# Shaping an antibody Fv against a TfoX domain-containing protein

The binder covers a mostly helical surface of a TfoX domain-containing protein from Bacillota. One helical stretch offers a leucine among basic and polar side chains. Another offers two phenylalanines and ends in a short loop.

Target sequence: MMGILSDLPNIGEIVEKQLNDVGITTYEQLKECGSKQAWLKVRAIDPSACIHRLYALEGAILGVKKNQLPIETKAELKNFFNAFSK

Starting Fv: VH: EVQLQQSGPGLVKPSQTLSLTCAISGDSISSGFIFWNWIRQSPSRGLEWLGRTLVLDFVLNDYAVSVKSRITINPDTSKNQFSLQLNSVTPEDTAVYYCARSRYDESSGSFYWGFDVWGQGTMVTVSS VL: QAVVTQPASVSGSPGQSITISCTGTSSNTDLLRYVSWYQQHPGKAPKLIIYEVSKRPSGISYRFSGSKSGNTASLTISGLQAEDEANYYCSSDLSEPSFGGGTKVTVL

Here is the predicted structure of the unmutated complex.
């Protein structure tokens, strides 16, 4: 997976810009950061980041559309979202 | 074994700043999705969560609405400590102050652990 | 205003089981999704005894159990012993944690 984050599933130009603004510019950086930490960074600059943004980031890392995430993965991400959201 | 050791003065005059420090041993302040919290307890208000800091490659702080205008929590990674500053105190801020750890840890099938480690407590009296 | 409420006191005789309730003050059942329970003896810091509704940390007796139904979480202490005499607090685990007012357990 090369360079441009908006080539990944679930990542459009707006989310790519947000990731770039927080220092995540490549797939390798996103994968190393993980969806949970990346989501927290994005939320620090965009407080409206919702759970679907978190699903989108995990899907992008796994190479699948967010609606194709395993049920267990979605449940875990929901627990994380609830523990860290206001 | 993770331990939290508190320090700071127990007597503060009204309108001054309450300052406490919590030293962490047996864990690193930046070791994961771990919140480092301040909680206080008084007879009239019971247990009251004040705020927390999360230290990753950046710092994320959350504060209780009731104290948000007066509170600052600062992590110090080099000393493995975190502090509480509460400005403009009044006698209503008289309480036992605790630091406490809470964490998110998916590796054991558990996600949110509650406040699993507590400091010893510091009685702070706000009085002239 | 407390987000969760507890009875002020509960008592029982040695060997009995007692239950302490923790009820959300709103219809939002998510308040208790990650409820935790704390035991506090006089002059001591609170101690976590139950997290995530029903899980026990290492070192906590199996006599302590937790459950939830609807908008009410419950802590049950079976085989009540004198050392169980303490204050017990529940806590919501939402974005701004909120503690109940506490329940004094008396062993008769």
């Amino acid at each position: 997976m090369m360079g441009i984050l908006s080539d990944l599933p679930n990542i459009g130009e707006i989310v790519e810009k947000q990731l770039n603004d927080v220092g995540i510019t490549t797939y390798e950086q996103l994968k190393e950061c993980g969806s949970k930490q990346a989501w927290l960074k994005v939320r620090a600059i965009d407080p409206s980041a919702c759970i679907h943004r978190l699903y989108a980031l995990e899907g992008a890392i796994l190479g699948v559309k967010k609606n194709q995430l395993p049920i267990e993965t979605k449940a875990e991400l929901k627990n994380f979202f609830n523990a860290f959201s206001k | 074994e993770v331990q939290l050791q508190q320090s700071g003065p127990g007597l503060v005059k009204p309108s001054q700043t309450l300052s406490l420090t919590c030293a962490i041993s047996g864990d690193s302040i930046s070791s994961g999705f771990i919140f480092w919290n301040w909680i206080r307890q008084s007879p009239s208000r019971g247990l009251e969560w004040l705020g927390r800091t999360l230290v990753l490659d950046f710092v994320l702080n959350d504060y209780a609405v009731s104290v948000k205008s007066r509170i600052t929590i600062n992590p110090d990674t080099s000393k493995n400590q975190f502090s509480l500053q509460l400005n403009s105190v009044t006698p209503e801020d008289t309480a036992v102050y605790y630091c406490a750890r809470s964490r998110y840890d998916e590796s054991s099938g558990s996600f949110y652990w509650g406040f699993d480690v507590w400091g010893q407590g510091t009685m702070v009296t706000v009085s002239s | 205003q407390a987000v969760v409420t507890q009875p002020a006191s509960v008592s029982g005789s040695p060997g009995q089981s007692i239950t302490i309730s923790c009820t959300g003050t709103s219809s939002n059942t998510d308040l208790l999704r990650y409820v935790s329970w704390y035991q506090q003896h006089p002059g001591k810091a609170p101690k976590l005894i139950i997290y995530e509704v029903s899980k026990r940390p290492s070192g906590i007796s199996y006599r302590f159990s937790g459950s939830k139904s609807g908008n009410t979480a419950s802590l049950t202490i079976s085989g009540l012993q004198a050392e169980d005499e303490a204050n017990y607090y529940c806590s919501s685990d939402l974005s701004e944690p909120s503690f109940g007012g506490g329940t004094k357990v008396t062993v008769l």

All structures and binding effects described here are computed, and none is measured. Numbering runs sequentially along each chain, without an antibody numbering scheme. Binder residues are marked heavy or light, and unmarked residues belong to the target. Each mutant is compared with the parent sequence, meaning the best design so far, which stays in place unless a mutant improves on it.

## The central patch and its edges

How does heavy F58Y + light S95W affect the bound state? It is predicted to be greatly destabilised, with no reliable pose. In the parent, heavy F58 rests against L40 and K41, and light S95 hydrogen-bonds to the S85 backbone. An added hydroxyl may suit the first site poorly, or tryptophan may crowd the second.

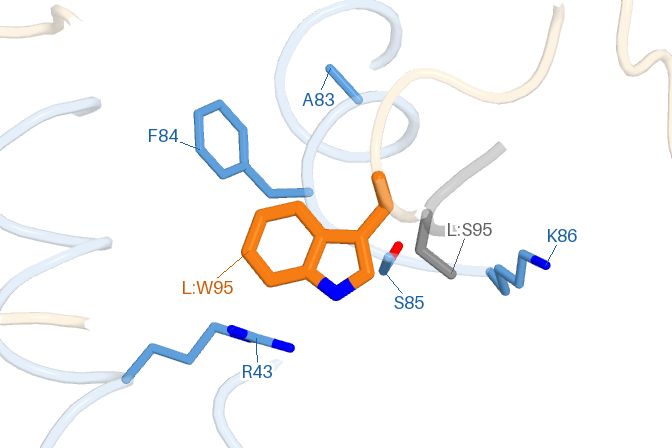
Light S95W near target A83, F84, S85 and K86, with the old side chain gray, the new one orange and target residues blue. Throughout, dashed lines are the polar contacts of just the one model drawn; only those that persist from model to model count as bonds in the text.

What change in predicted affinity follows heavy F33L + heavy Y104Q? It falls steeply, and no convincing complex forms. Both original rings lie against K36, F80 and F84, with heavy F33 also reaching Q37 and L40. Replacing them together probably strips too much cover from this hydrophobic patch.

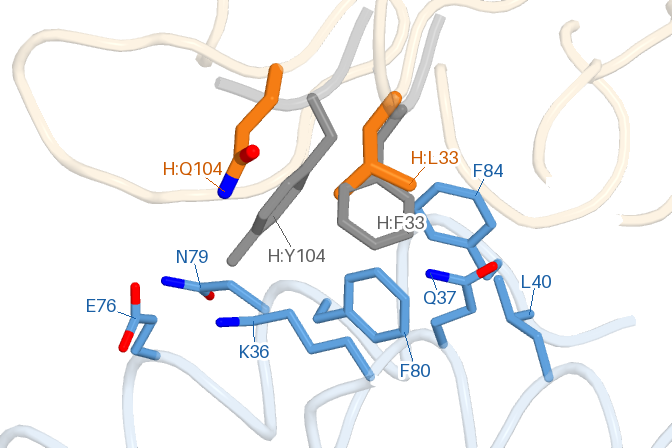
Heavy F33L + heavy Y104Q overlaid on the parent pose, near target K36, L40, F80 and F84.

Can heavy Y104F + light S95F out-bind the parent sequence? No, it is predicted to fall far short, without a dependable pose. The parent's heavy Y104 and light S95 hydrogen-bond to the backbones of E76 and S85, respectively. Both lose a hydroxyl and the serine's site gains bulk, but these effects cannot be separated.

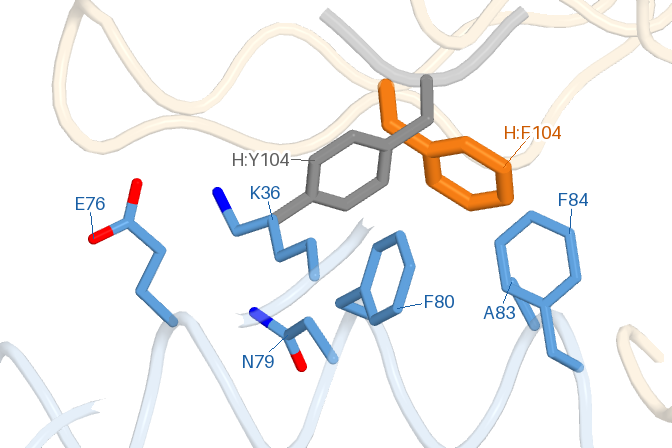
Heavy Y104F beside target K36, E76, F80 and F84.

How does heavy R52W + heavy D57E + heavy F58M look for binding? Very poor: predicted binding deteriorates and the pose is uncertain. Heavy R52 only grazes A83 in the parent, while heavy D57 forms a salt bridge with K41 beside the heavy F58 ring. Glutamate keeps the charge, but a longer acid, a lost ring and a bulky tryptophan may together distort CDR-H2.

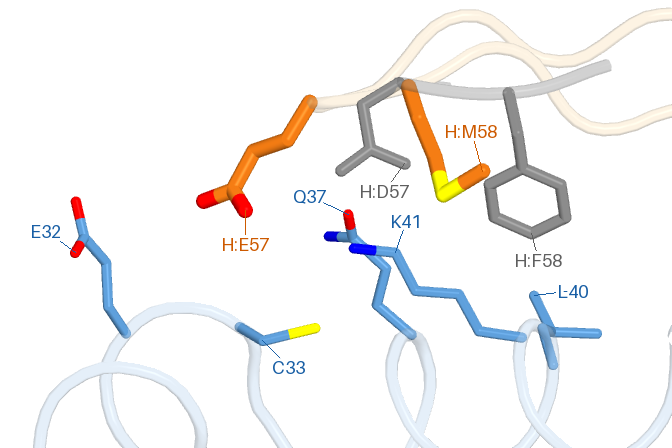
Heavy D57E + heavy F58M near target Q37, L40 and K41.

## CDR-H2 and neighbouring loops

What does heavy L54Y + light R33K do to the bound state? Its predicted stability is about the same, so neither substitution is kept. Heavy Y54 trades leucine's contact with F84 for packing against L40 and a hydrogen bond to Q37. Light K33 hydrogen-bonds to N79, where arginine leaned on N82.

Elsewhere, heavy L60 gains R43 and A44, while heavy R52 comes close to the like-charged R43. Heavy L56 loses Q37, heavy F111 loses N79, and heavy Y104 loses its bond to the E76 backbone. The gains and losses appear to cancel.

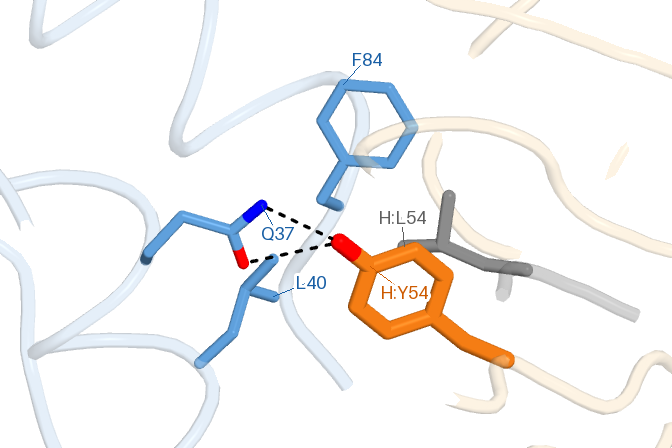
Heavy L54Y among target Q37, L40 and F84.

Where does heavy F58D take predicted affinity? Sharply down, leaving no trustworthy pose. An acid near K41 might seem attractive, but heavy D57 already pairs with that lysine. The ring that covered L40 and K41 is gone, which suggests that nonpolar surface matters more here than a second negative charge.

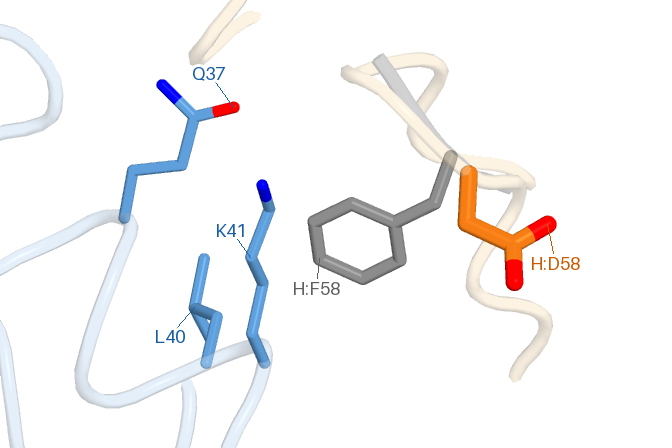
Heavy F58D overlaid on the parent pose, beside target Q37, L40 and K41.

Can heavy L60N + heavy Y104T + heavy F111L beat the parent sequence? No, its predicted binding is far weaker and its placement unresolved. Heavy L60 originally just brushes L40, whereas heavy Y104 covers F80 and F84, and heavy F111 meets E76 and N79. Losing two CDR-H3 rings is a plausible cause.

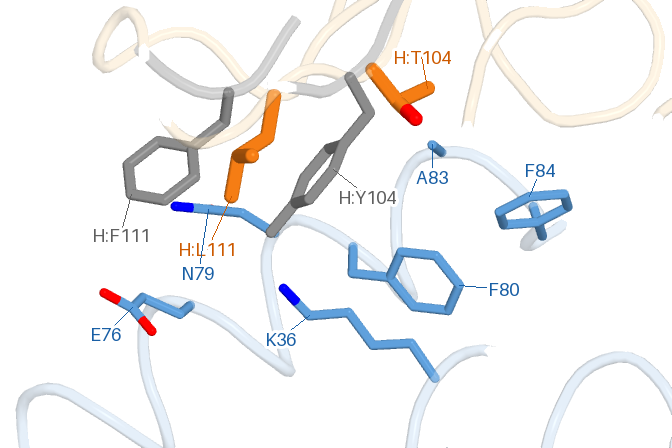
Heavy Y104T + heavy F111L near target E76, N79, F80 and F84.

What is the binding outlook for heavy F35I + heavy Y104Q? Poor: modelled binding drops a long way, with no credible pose. Both parent residues press on F84. A branched aliphatic side chain and a polar amide may enclose it less well, though neither substitution is tested alone.

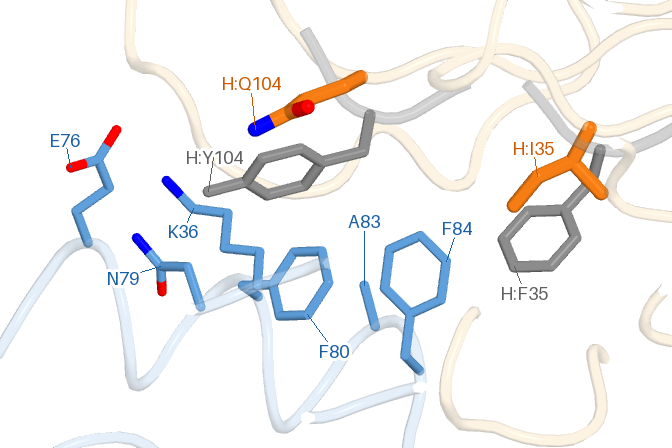
Heavy F35I + heavy Y104Q overlaid on the parent pose, near target F80, A83 and F84.

How does the bound state respond to heavy L56I + heavy L60K + light S95Y? It is heavily destabilised in the prediction, and no pose is secure. The parent's heavy L56 touches Q37, heavy L60 skims L40, and light S95 bonds to the S85 backbone. Lysine may be repelled by nearby R43, and tyrosine may be too large for the serine's place.

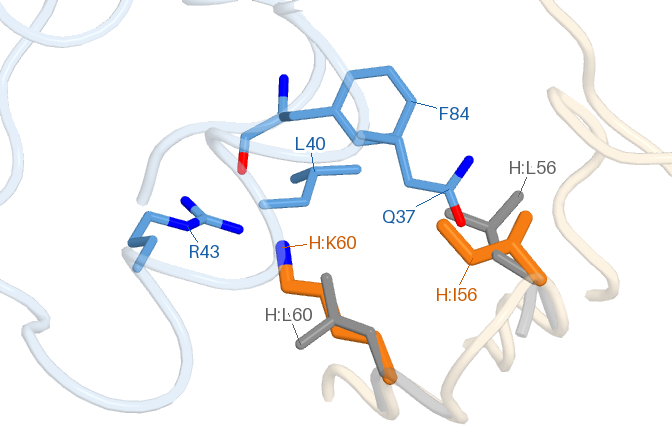
Heavy L56I + heavy L60K overlaid on the parent pose, near target Q37, L40 and R43.

What happens to predicted affinity with heavy L60P + heavy Y112W? It plunges, and the complex has no reliable arrangement. Heavy L60 hardly meets L40 and heavy Y112 has no consistent target contact, so the contacts do not explain this. Proline or tryptophan may disturb the shape of a binding loop.

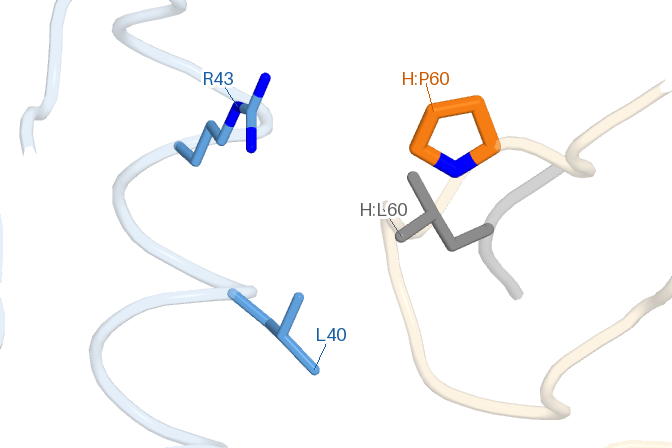
Heavy L60P beside target L40 and R43.

## CDR-H1 and the F84 patch

Can heavy F33M bind more tightly than the parent sequence? No, it is predicted to bind less well. Methionine retains L40, F80 and F84 but gives up K36 and Q37, and heavy Y104 loses its hydrogen bond to the E76 backbone. A flexible chain apparently cannot span this site as a broad ring does.

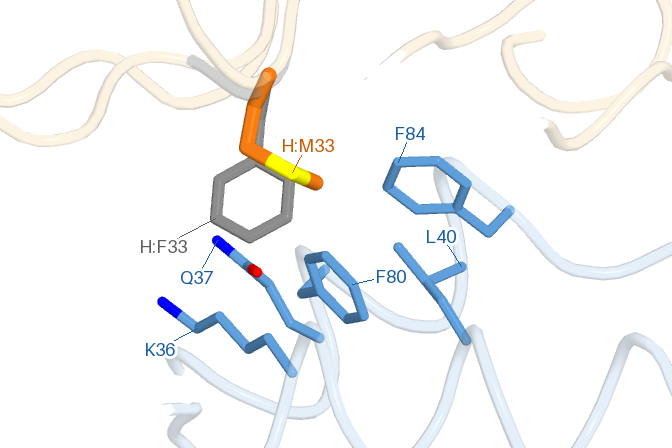
Heavy F33M among target K36, Q37, L40, F80 and F84.

How does heavy F33N + heavy F35L look for binding? Very unfavourable: computed binding collapses, with no settled pose. Both parent rings touch F84, and heavy F33 also bridges to the other helical stretch. Since even methionine does worse at heavy 33, a small polar asparagine there is the likelier culprit.

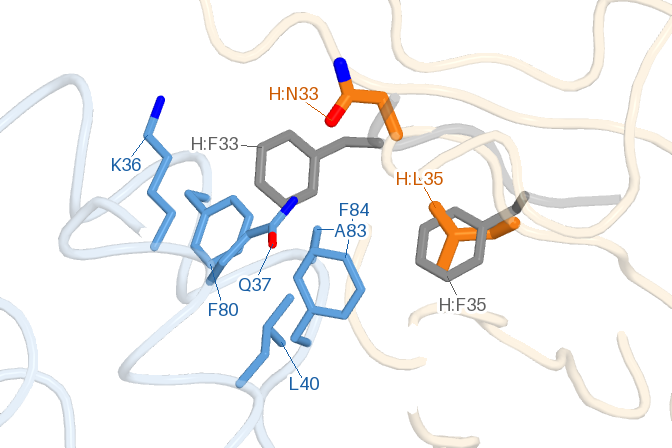
Heavy F33N + heavy F35L near target L40, F80, A83 and F84.

What is the impact of heavy F35L + light Y34V on the bound state? It is predicted to be stabilised, and this mutant becomes the parent sequence. Leucine keeps the contact with F84, while valine gives up tyrosine's packing and hydrogen bond with N79. Heavy L54 gains L40, and heavy L60 gains R43 and A44. The smaller side chains may let CDR-H2 settle closer, but neither can take the credit alone.

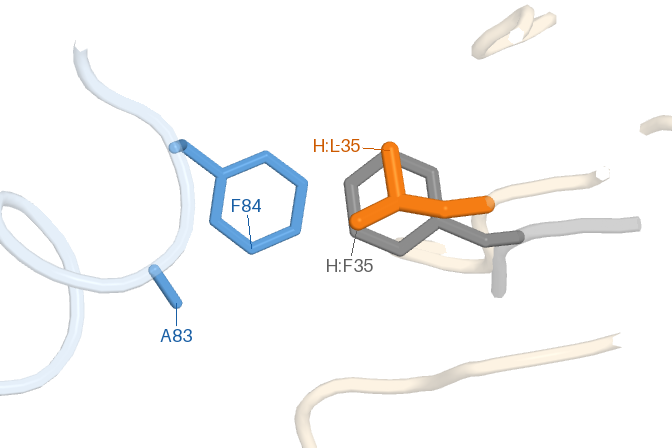
Heavy F35L beside target A83 and F84.

How does predicted affinity change with heavy L35W? It rises, and the substitution is carried forward. Tryptophan packs against F84 as leucine did and adds a hydrogen bond to the A83 backbone. Its indole offers both a nonpolar face and an NH donor, which probably explains the advantage.

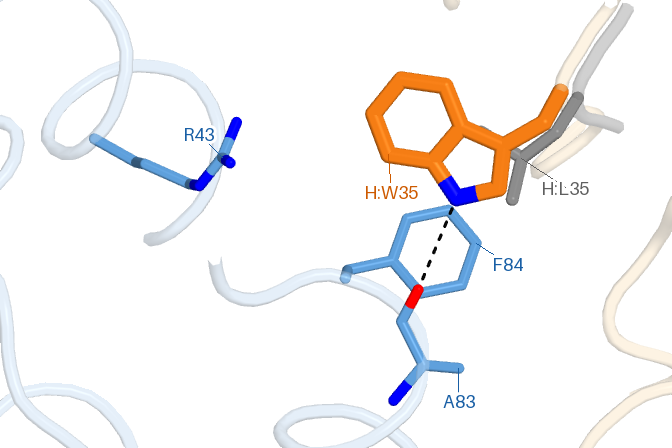
Heavy L35W near target R43, A83 and F84.

## CDR-H3 and CDR-L1 along the E76 to F84 helix

Can heavy Y104W + light V34Y out-bind this parent sequence? No, it falls far short in the prediction. Heavy Y104 by now hydrogen-bonds to E76 and lies against N79, F80 and F84. Tryptophan loses that bond but extends the packing to K36 and E76, while light Y34 reaches N79 and N82, which valine did not.

However, the pose shifts, with heavy L60 losing R43 and heavy F111 losing N79. The larger rings may not fit comfortably among their present neighbours.

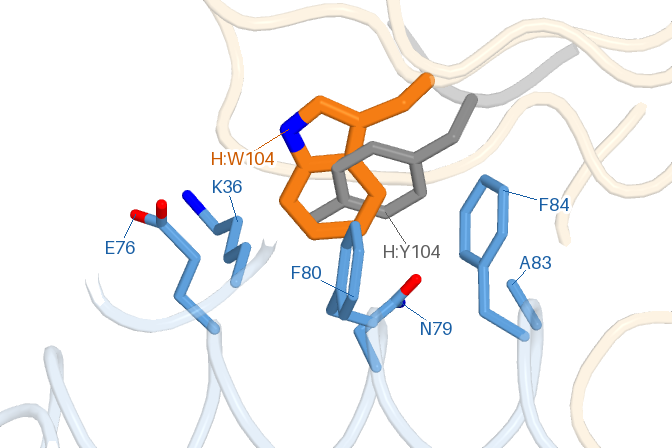
Heavy Y104W beside target K36, E76, N79, F80 and F84.

What are the binding prospects for heavy L56N + heavy L60D + heavy Y104N? Poor: predicted binding is much weaker, and no pose is dependable. The parent's heavy L56 rests on Q37, heavy L60 on R43 and A44, and heavy Y104 on N79, F80 and F84. Three small polar residues probably sacrifice more packing than an acid near R43 could repay.

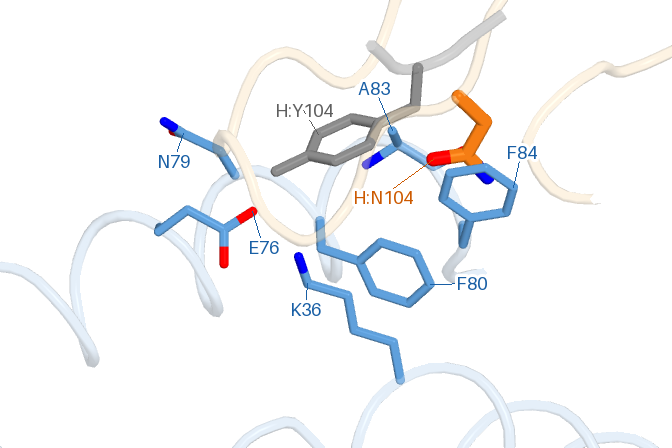
Heavy Y104N overlaid on the parent pose, near target E76, N79, F80 and F84.

How does heavy Y104W + light R33L + light V34Y affect the bound state? It is predicted to be stabilised, and all three substitutions are kept. Heavy W104 again replaces tyrosine's hydrogen bond with packing across K36, E76, N79, F80 and F84. Light Y34 now hydrogen-bonds to N79 and N82 and rests against N82. Heavy F111 loses N79, but heavy L60 holds on to R43.

Only light R33L separates this mutant from heavy Y104W + light V34Y, so it makes the difference in this setting. Its own contacts do not show why: arginine grazes N79 and N82, and leucine grazes only N82. The shorter, uncharged side chain may let the neighbouring tyrosine find its hydrogen-bonding position.

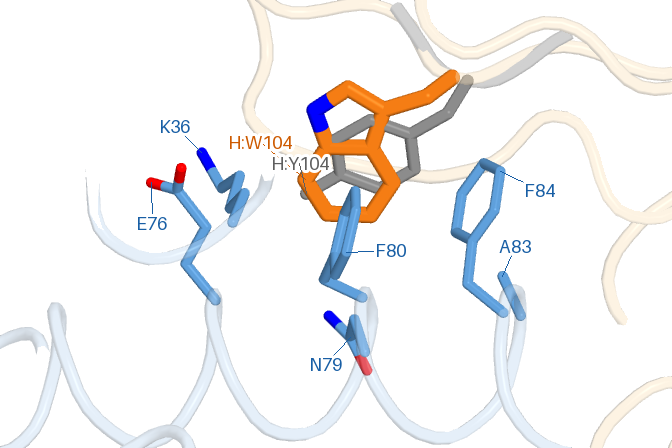
Heavy Y104W against target K36, E76, N79, F80 and F84.

## The whole interface

The best design carries heavy F35W + heavy Y104W + light R33L relative to the start, with light Y34 restored. It is predicted to bind far better than the starting Fv, and its interface is modelled with confidence.

Final Fv: VH: EVQLQQSGPGLVKPSQTLSLTCAISGDSISSGFIWWNWIRQSPSRGLEWLGRTLVLDFVLNDYAVSVKSRITINPDTSKNQFSLQLNSVTPEDTAVYYCARSRWDESSGSFYWGFDVWGQGTMVTVSS VL: QAVVTQPASVSGSPGQSITISCTGTSSNTDLLLYVSWYQQHPGKAPKLIIYEVSKRPSGISYRFSGSKSGNTASLTISGLQAEDEANYYCSSDLSEPSFGGGTKVTVL

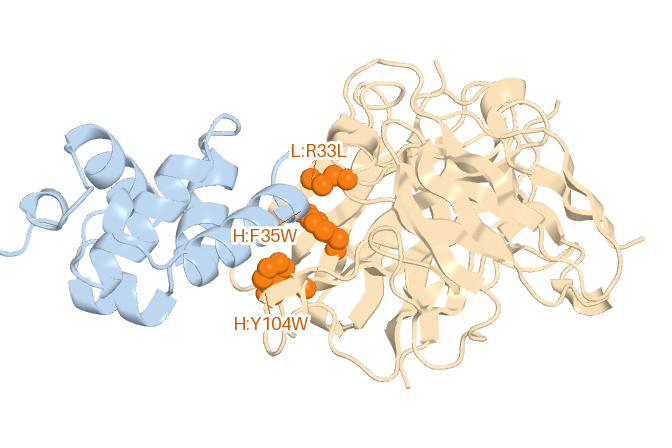
The whole final complex, with the target pale blue, the binder pale orange and side chains that differ from the start as orange spheres.

The predictions favour broad hydrophobic cover over L40, F80 and F84. Phenylalanine at heavy 33 spans all three, and tryptophan at heavy 35 packs against F84 while bonding to the A83 backbone. Tryptophan at heavy 104 is favoured together with leucine at light 33 and tyrosine at light 34, whose hydrogen bonds suit N79 and N82.

Around this centre, the favoured design keeps phenylalanine at heavy 58 against L40 and K41, and leucines at heavy 54, 56 and 60 along the stretch from Q37 to A44. Heavy F111 and heavy W113 cover N82 to F84 between them. Acids at heavy 57, 62 and 106 pair with K41, R43 and K36, respectively, though their individual contributions are untested.

The predictions disfavour methionine at heavy 33, aspartate at heavy 58, and retaining light R33 alongside heavy W104 and light Y34. Small polar residues at heavy 33 or 104, aromatics at light 95, and polar residues or proline at heavy 60 also look risky, although they appear only in combination with other substitutions.